Designing a minibinder against Ribonuclease 3

This site posed a problem of mixed charge: a cluster of carboxylates lay alongside a patch of arginines, with a few hydrophobic side chains among them. Burying charged groups costs them their water, so a binder had to offer suitable partners in return. The target was Ribonuclease 3 from Betaproteobacteria, of a family that cleaves double-stranded RNA. All structures and outcomes here were computed predictions, not assay results.

Target sequence: MTSPTGLEQRLGYTFQDAALLRQALTHRSHSNLHNERLEFLGDAVLNLVAAQVLYERHPHWDEGELSRVRSLLVNREALFRMAQFLDLAPVIRLGSGELQGGGRQRSSILADTMEAVFGALYQDGGLTVAIPLIIRLLEQAGLDSAALQQGGNKDGKTRLQEWLQARHHPLPVYELLAREGVDHAPHFRVRCQMQGKEALGEGRSRRDAEQQAALNILQQLET

Starting binder, 63 residues: MSRYYPYSGLSRYFSPETKSILEKLKRDIDDALDELMEEGYGYDNPVYAYLNDLYYFLKYALR

Computed backbone of the complex, before any changes:
Amino acid sequence: MTSPTGLEQRLGYTFQDAALLRQALTHRSHSNLHNERLEFLGDAVLNLVAAQVLYERHPHWDEGELSRVRSLLVNREALFRMAQFLDLAPVIRLGSGELQGGGRQRSSILADTMEAVFGALYQDGGLTVAIPLIIRLLEQAGLDSAALQQGGNKDGKTRLQEWLQARHHPLPVYELLAREGVDHAPHFRVRCQMQGKEALGEGRSRRDAEQQAALNILQQLET
Amino acid sequence: MSRYYPYSGLSRYFSPETKSILEKLKRDIDDALDELMEEGYGYDNPVYAYLNDLYYFLKYALR
Repeated sequence: MTSPTGLEQRLGYTFQDAALLRQALTHRSHSNLHNERLEFLGDAVLNLVAAQVLYERHPHWDEGELSRVRSLLVNREALFRMAQFLDLAPVIRLGSGELQGGGRQRSSILADTMEAVFGALYQDGGLTVAIPLIIRLLEQAGLDSAALQQGGNKDGKTRLQEWLQARHHPLPVYELLAREGVDHAPHFRVRCQMQGKEALGEGRSRRDAEQQAALNILQQLET
Repeated sequence: MSRYYPYSGLSRYFSPETKSILEKLKRDIDDALDELMEEGYGYDNPVYAYLNDLYYFLKYALR
């Protein structure tokens, strides 16, 4: 069942105004009462919640670190993963032209709709409802970055690049070996190769897998 | 928060032909971003980041 009722179960929240959820799920291609104003509102709510989570969990990060990591939590990729986790695609209302063009699978539409749902959650239930729901989605779908775990610390890929450049060696080569798992919980495996050495890395994103592989190479170099 | 909301409607007085070309460009960039994401790229890739910024600029400028 792809109805809003199914989505409400996956959200863990039942809307007081069902029309508000329907509006949040309505792309401008479908009708005049569409989701773009809710998207605007949801962008603000998501940024607030992401900032609050980072502020509370990382009291020693400076503003630059907080700002950089927040952008990773609220970007198109993160929103797309949250939308996939909620199985949002089947319930989006699209006009016929957009539907024929594969609109249910467009990450831009899914990300925008996800923000609109956050806007609708805020309109219907306030921050008391929106905050815990957004935090859960961030943790379950959007929060799995090495940068989030380490903050402003220089990452392993940057450290390896600098190590090689200081010695006038060629840059490392990263190769994606596998992408496994379900869409909202993918698992990536990567190989890093440099100067006759190699190491593997794994993670919930290609970036995280490359980061681990680079750190593993660095460990080899330091022994 | 999208930093592109202040650019909303900048194309209002462009000719229909110009708007049509820009809409096609926006769609092609959107397609390219989805292909890059399928390959595992994201904001840490400079090509992706630049295209994503341009996509959202066009999205709001064309509203």

At the start, the binder's first helix set D30, D31 and D34 against target R76 and R106, while binder R27 reached target E98. K59, on the second helix, and the terminal R63 faced target E36, E39 and D112. Each mutant was made from the best design so far, called the working design, and compared with it.

Y43S and N52E in the binder were expected to raise affinity for the target. Loop position 43 kept its backbone hydrogen bond to target E77, and position 52, on the second helix, still only grazed target R76. An acid near that arginine could have helped, but the unchanged contacts did not explain the gain. Both mutations were carried forward.

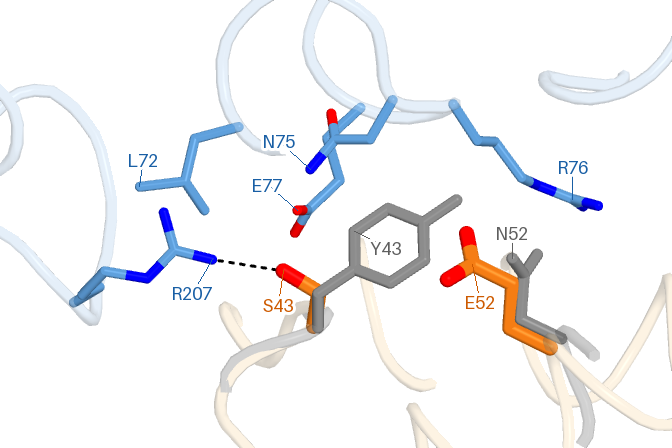
Y43S and N52E near target N75, R76 and E77, with old side chains gray, new ones orange and target residues blue, as in all close-ups. These views use one predicted model apiece and draw its polar contacts as dashes; the description keeps to bonds found in a majority of the models.

E38P with K59E was predicted to be strongly affinity-reducing. Binder K59 had formed salt bridges with target E39 and D112, whereas glutamate put a negative charge beside target E36 and D112. Proline at 38 lost a salt bridge and a backbone hydrogen bond to target R179, and may have distorted the first helix. The mutant was discarded.

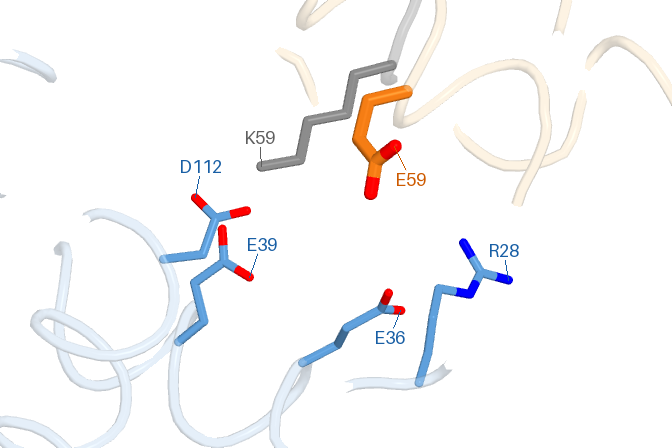
K59E with target R28, E36, E39 and D112.

For the binder carrying R27E and R63D, predicted association was heavily disfavored relative to the working design. No reliable bound arrangement emerged. Binder R27 had paired with target E98, and R63 with target E36 and E39, so both reversals plausibly turned attraction into repulsion. Neither was kept.

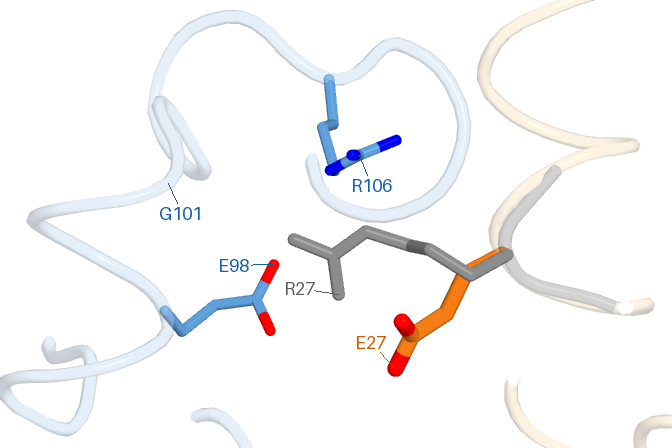
R27E, laid onto the earlier design's pose, with target E98, G101 and R106.

Given D30Y and D44E, the model expected greatly diminished binding and could not place the binder with confidence. Binder D30 had bridged target R76 and R106 and hydrogen-bonded to target S108, a network that a bulky, neutral tyrosine seemed unlikely to maintain. D44E preserved the loop's charge near target K157 and R207, making it the less likely cause, though it was not tested alone. Both were dropped.

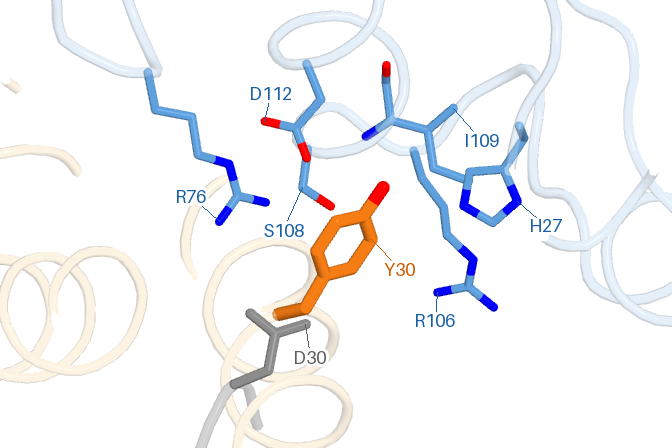
D30Y with target R76, R106, S108 and D112.

There was reason to expect that S43L with R63I made binding weaker. Leucine rested against target N75, but the backbone hydrogen bond to target E77 disappeared. Isoleucine at the binder's end found no lasting partner where arginine had paired with target E36 and E39. Greasy side chains apparently repaid little at these polar spots, and the working design stood.

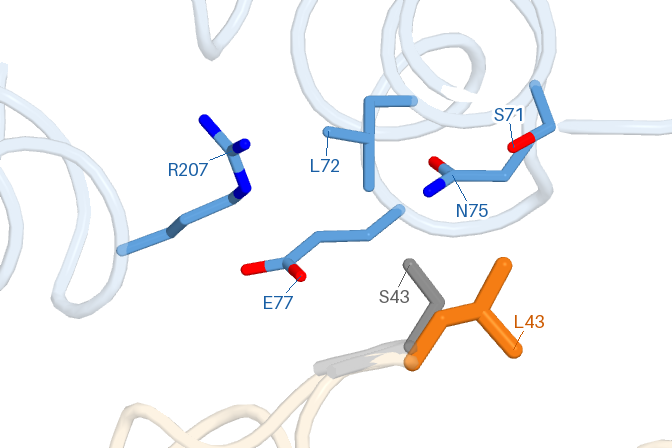
S43L with target L72, N75 and E77.

The binder with Y41K and E52N was predicted to bind about as avidly as the working design. Loop residue Y41 gave up its packing and hydrogen bond with target R206, and binder E38 and E39 lost their links to target R179 and R206. Binder Y48 gained a hydrogen bond to target E77, while the restored N52 still only brushed target R76. The lost contacts therefore looked dispensable or easily offset. The mutant was not adopted.

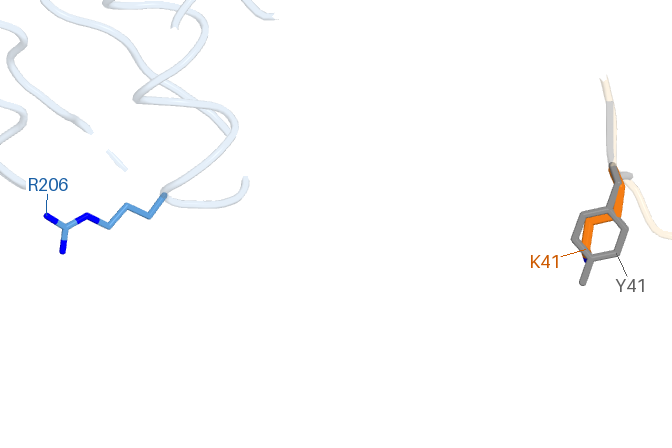
Y41K with target R206.

Together, M37R, S43E, E52L and R63M were expected to lower affinity. On the first helix, R37 kept methionine's packing against target E77 and F80, but not target S107. Binder E43 traded the bond to target E77 for one to target N75, and L52 settled against target R76. M63 lost the salt bridges to target E36 and E39. The new contacts, including a salt bridge from binder E23 to target R28, apparently fell short of the losses, and nothing was retained.

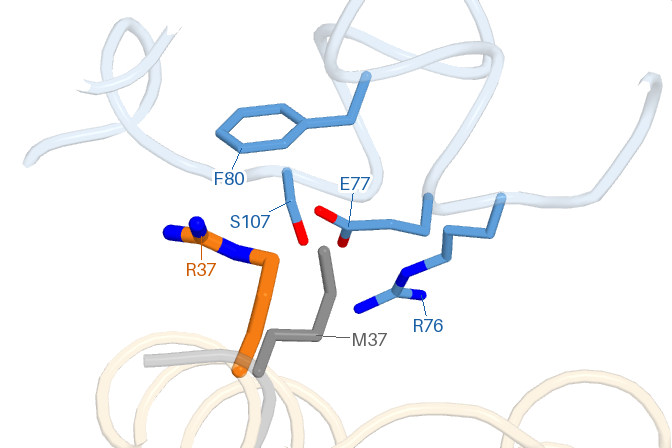
M37R with target R76, E77, F80 and S107.

The combination of R27D, D34Y, D44I and E52Q was predicted to be sharply affinity-reducing, and yielded no trustworthy complex. Binder D34 had paired with target R76 and hydrogen-bonded to both the side chain and backbone of target S107. Tyrosine removed that compact carboxylate, while the mutations at 27, 44 and 52 reversed or erased three more charges. No single cause could be assigned, and the set was rejected.

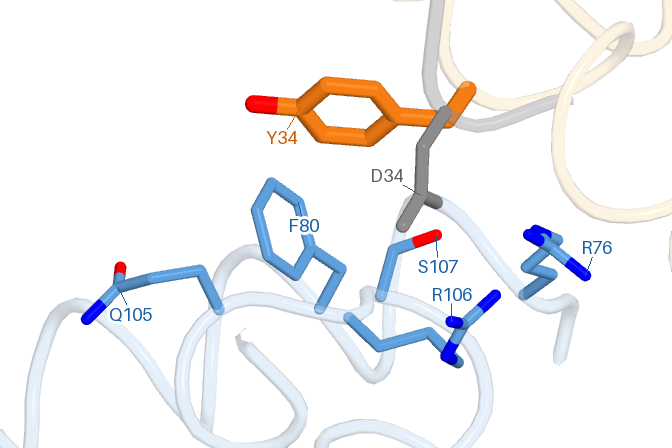
D34Y with target R76, F80, R106 and S107.

With E17P and R27D, modelled association was disfavored relative to the working design. Binder position 17 made no regular target contact either way. D27 lost arginine's salt bridge to target E98 and its packing on target R106, and binder D30 also let go of R106. An acid might have seemed a good neighbor for R106, but the long arginine apparently served better, although an effect of proline on the helix could not be excluded. Neither mutation was kept.

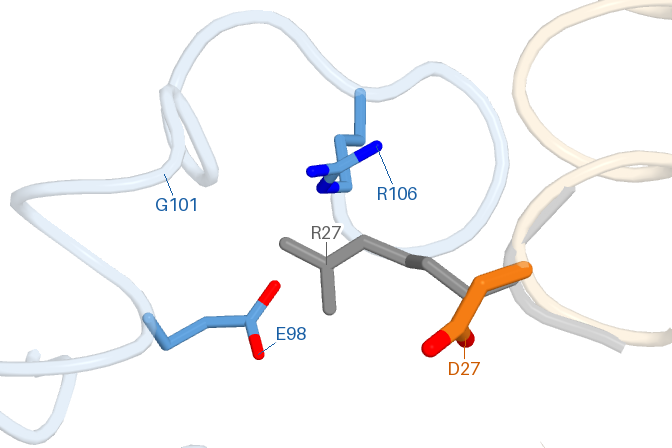
R27D with target E98, G101 and R106.

Given R27Q, E39T, Y41N and Y48F, the model expected diminished binding. Binder Q27 lost the bridge to target E98 and scarcely reached target R106. Binder positions 39 and 41 released target R206, and F48 lost light contacts with target R76 and E77. New hydrogen bonds from binder S43 and E52 did not make up the difference. Since losing the R206 contacts had been tolerated before, the missing charge at 27 was a reasonable suspect. The working design stayed.

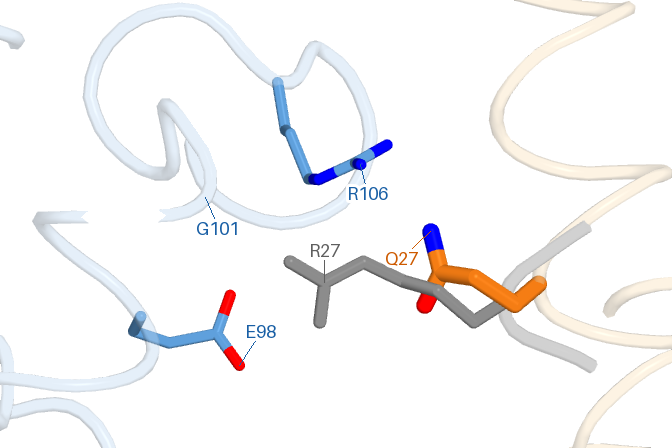
R27Q with target E98, G101 and R106.

There was reason to expect that Y5R, Y41K, Y55F and Y56E made binding stronger. In the binder's opening loop, R5 kept tyrosine's packing on target F40 and added salt bridges to target E39 and D43. Arginine suited this spot, offering a hydrocarbon stem to the ring and a charged tip to the acids. Binder M1 also came to lie on target N47. F55 still rested on target S108, while K41 and E56 gave up contacts with target R206 and R76, respectively. R5 was the likeliest contributor, though not isolated, and all four entered the working design.

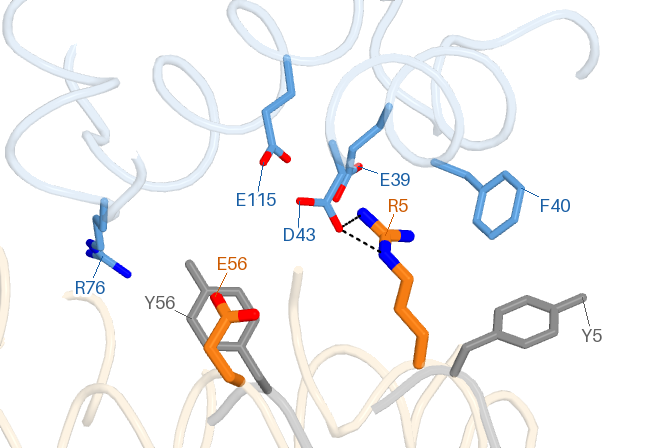
Y5R and Y56E with target E39, F40, D43 and R76.

The binder with R5L, L33A, E39D and R63K was predicted to bind far less avidly than the working design. L5 still touched target F40 but could not pair with the acids. A33, on the first helix, lost most of leucine's packing against target R76, and K63 bridged only target E36, no longer target E39. Binder position 39 had no stable contact before or after. Several partial losses probably added up, and the mutant was set aside.

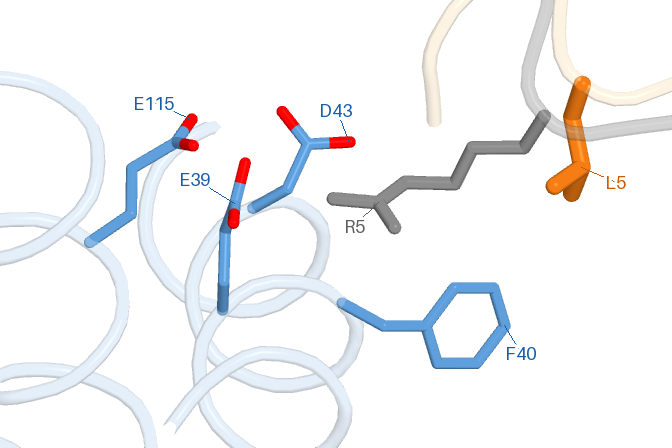
R5L with target E39, F40, D43 and E115.

D44M and Y50K in the binder were expected to raise affinity. By this stage loop residue D44 had no steady partner, and methionine gave it a hydrophobic contact with target L72. Position 50, on the second helix, stayed clear of the target. Binder D30 gained a backbone hydrogen bond to target R76 and R63 a salt bridge to target D112, while M1 lost a backbone bond to target D43. The new packing offered the simplest explanation, without excluding a role for K50. Both were carried forward.

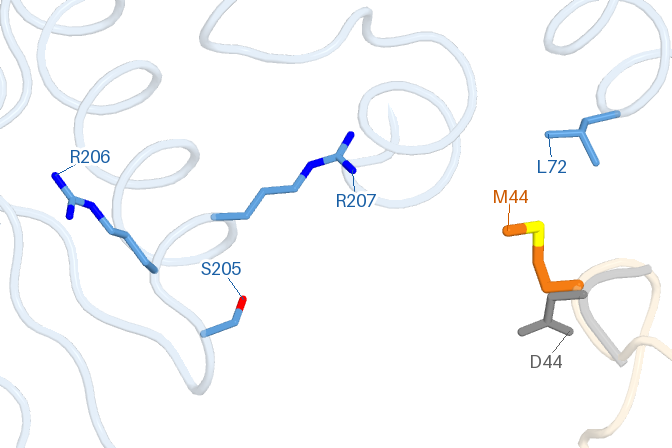
D44M with target L72, R206 and R207.

S20R, Y48F, K50Y and E52D together were predicted to be strongly affinity-reducing. Binder positions 20 and 50 stayed out of contact, and F48 only skimmed target R76. D52 formed a salt bridge with R76, and binder F55 also leaned on it. However, binder D34 lost its own bridge to R76, D30 lost its backbone bond to it, and M37 left target S107. The new pairing may have come at the expense of a better network. None was adopted.

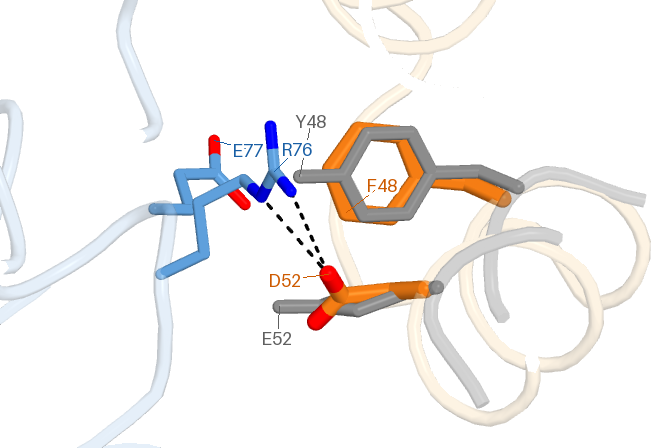
E52D and Y48F with target R76 and E77.

For the binder carrying S43I and E52R, predicted association was heavily disfavored. Isoleucine kept the backbone bond to target E77 but lost the hydrogen bonds that serine's side chain had by then made to target N75 and E77. It packed on target L72, which binder M44 no longer reached. R52 lost glutamate's contact with target R76, perhaps through charge repulsion. The working design was unchanged.

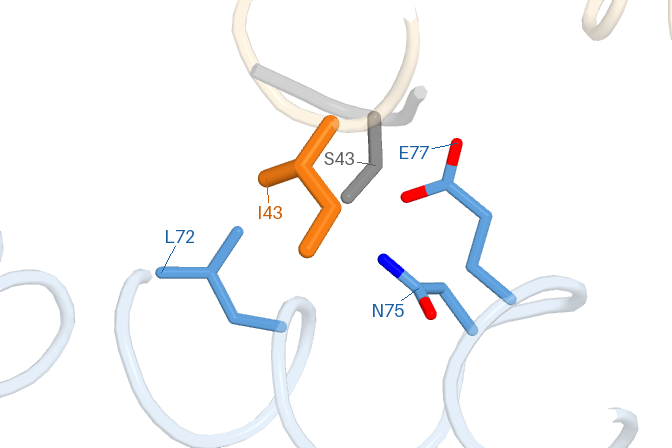
S43I with target L72, N75 and E77.

The best design overall thus carried Y5R, Y41K, Y43S, D44M, Y50K, N52E, Y55F and Y56E. It was predicted to bind far better than the start, with a confidently modelled interface.

Final binder: MSRYRPYSGLSRYFSPETKSILEKLKRDIDDALDELMEEGKGSMNPVYAKLEDLFEFLKYALR

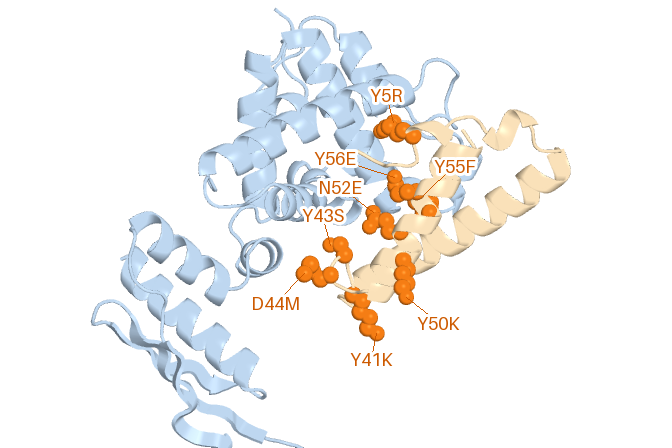
The final complex, with the target pale blue, the binder pale orange and side chains that differ from the start as orange spheres.

The predictions favored matching each charged patch separately, although mutations always came in groups, so individual roles remained inferences. Binder R5, K59 and R63 supplied long, positive side chains to target E36, E39, D43 and D112, and R27 did the same for target E98. Binder D30, D31 and D34 supplied short acids to target R76 and R106, with hydrogen bonds to target S107 and S108. Around them, the models favored hydrophobic packing from binder L33 on target R76, M37 on target F80 and M44 on target L72, together with a small, polar serine at binder position 43.

The predictions argued against removing or reversing those charges, putting tyrosine at binder 30 or 34, placing bulky hydrophobes at 43, or drawing target R76 away from the first helix. Contacts with target R179 and R206 appeared optional.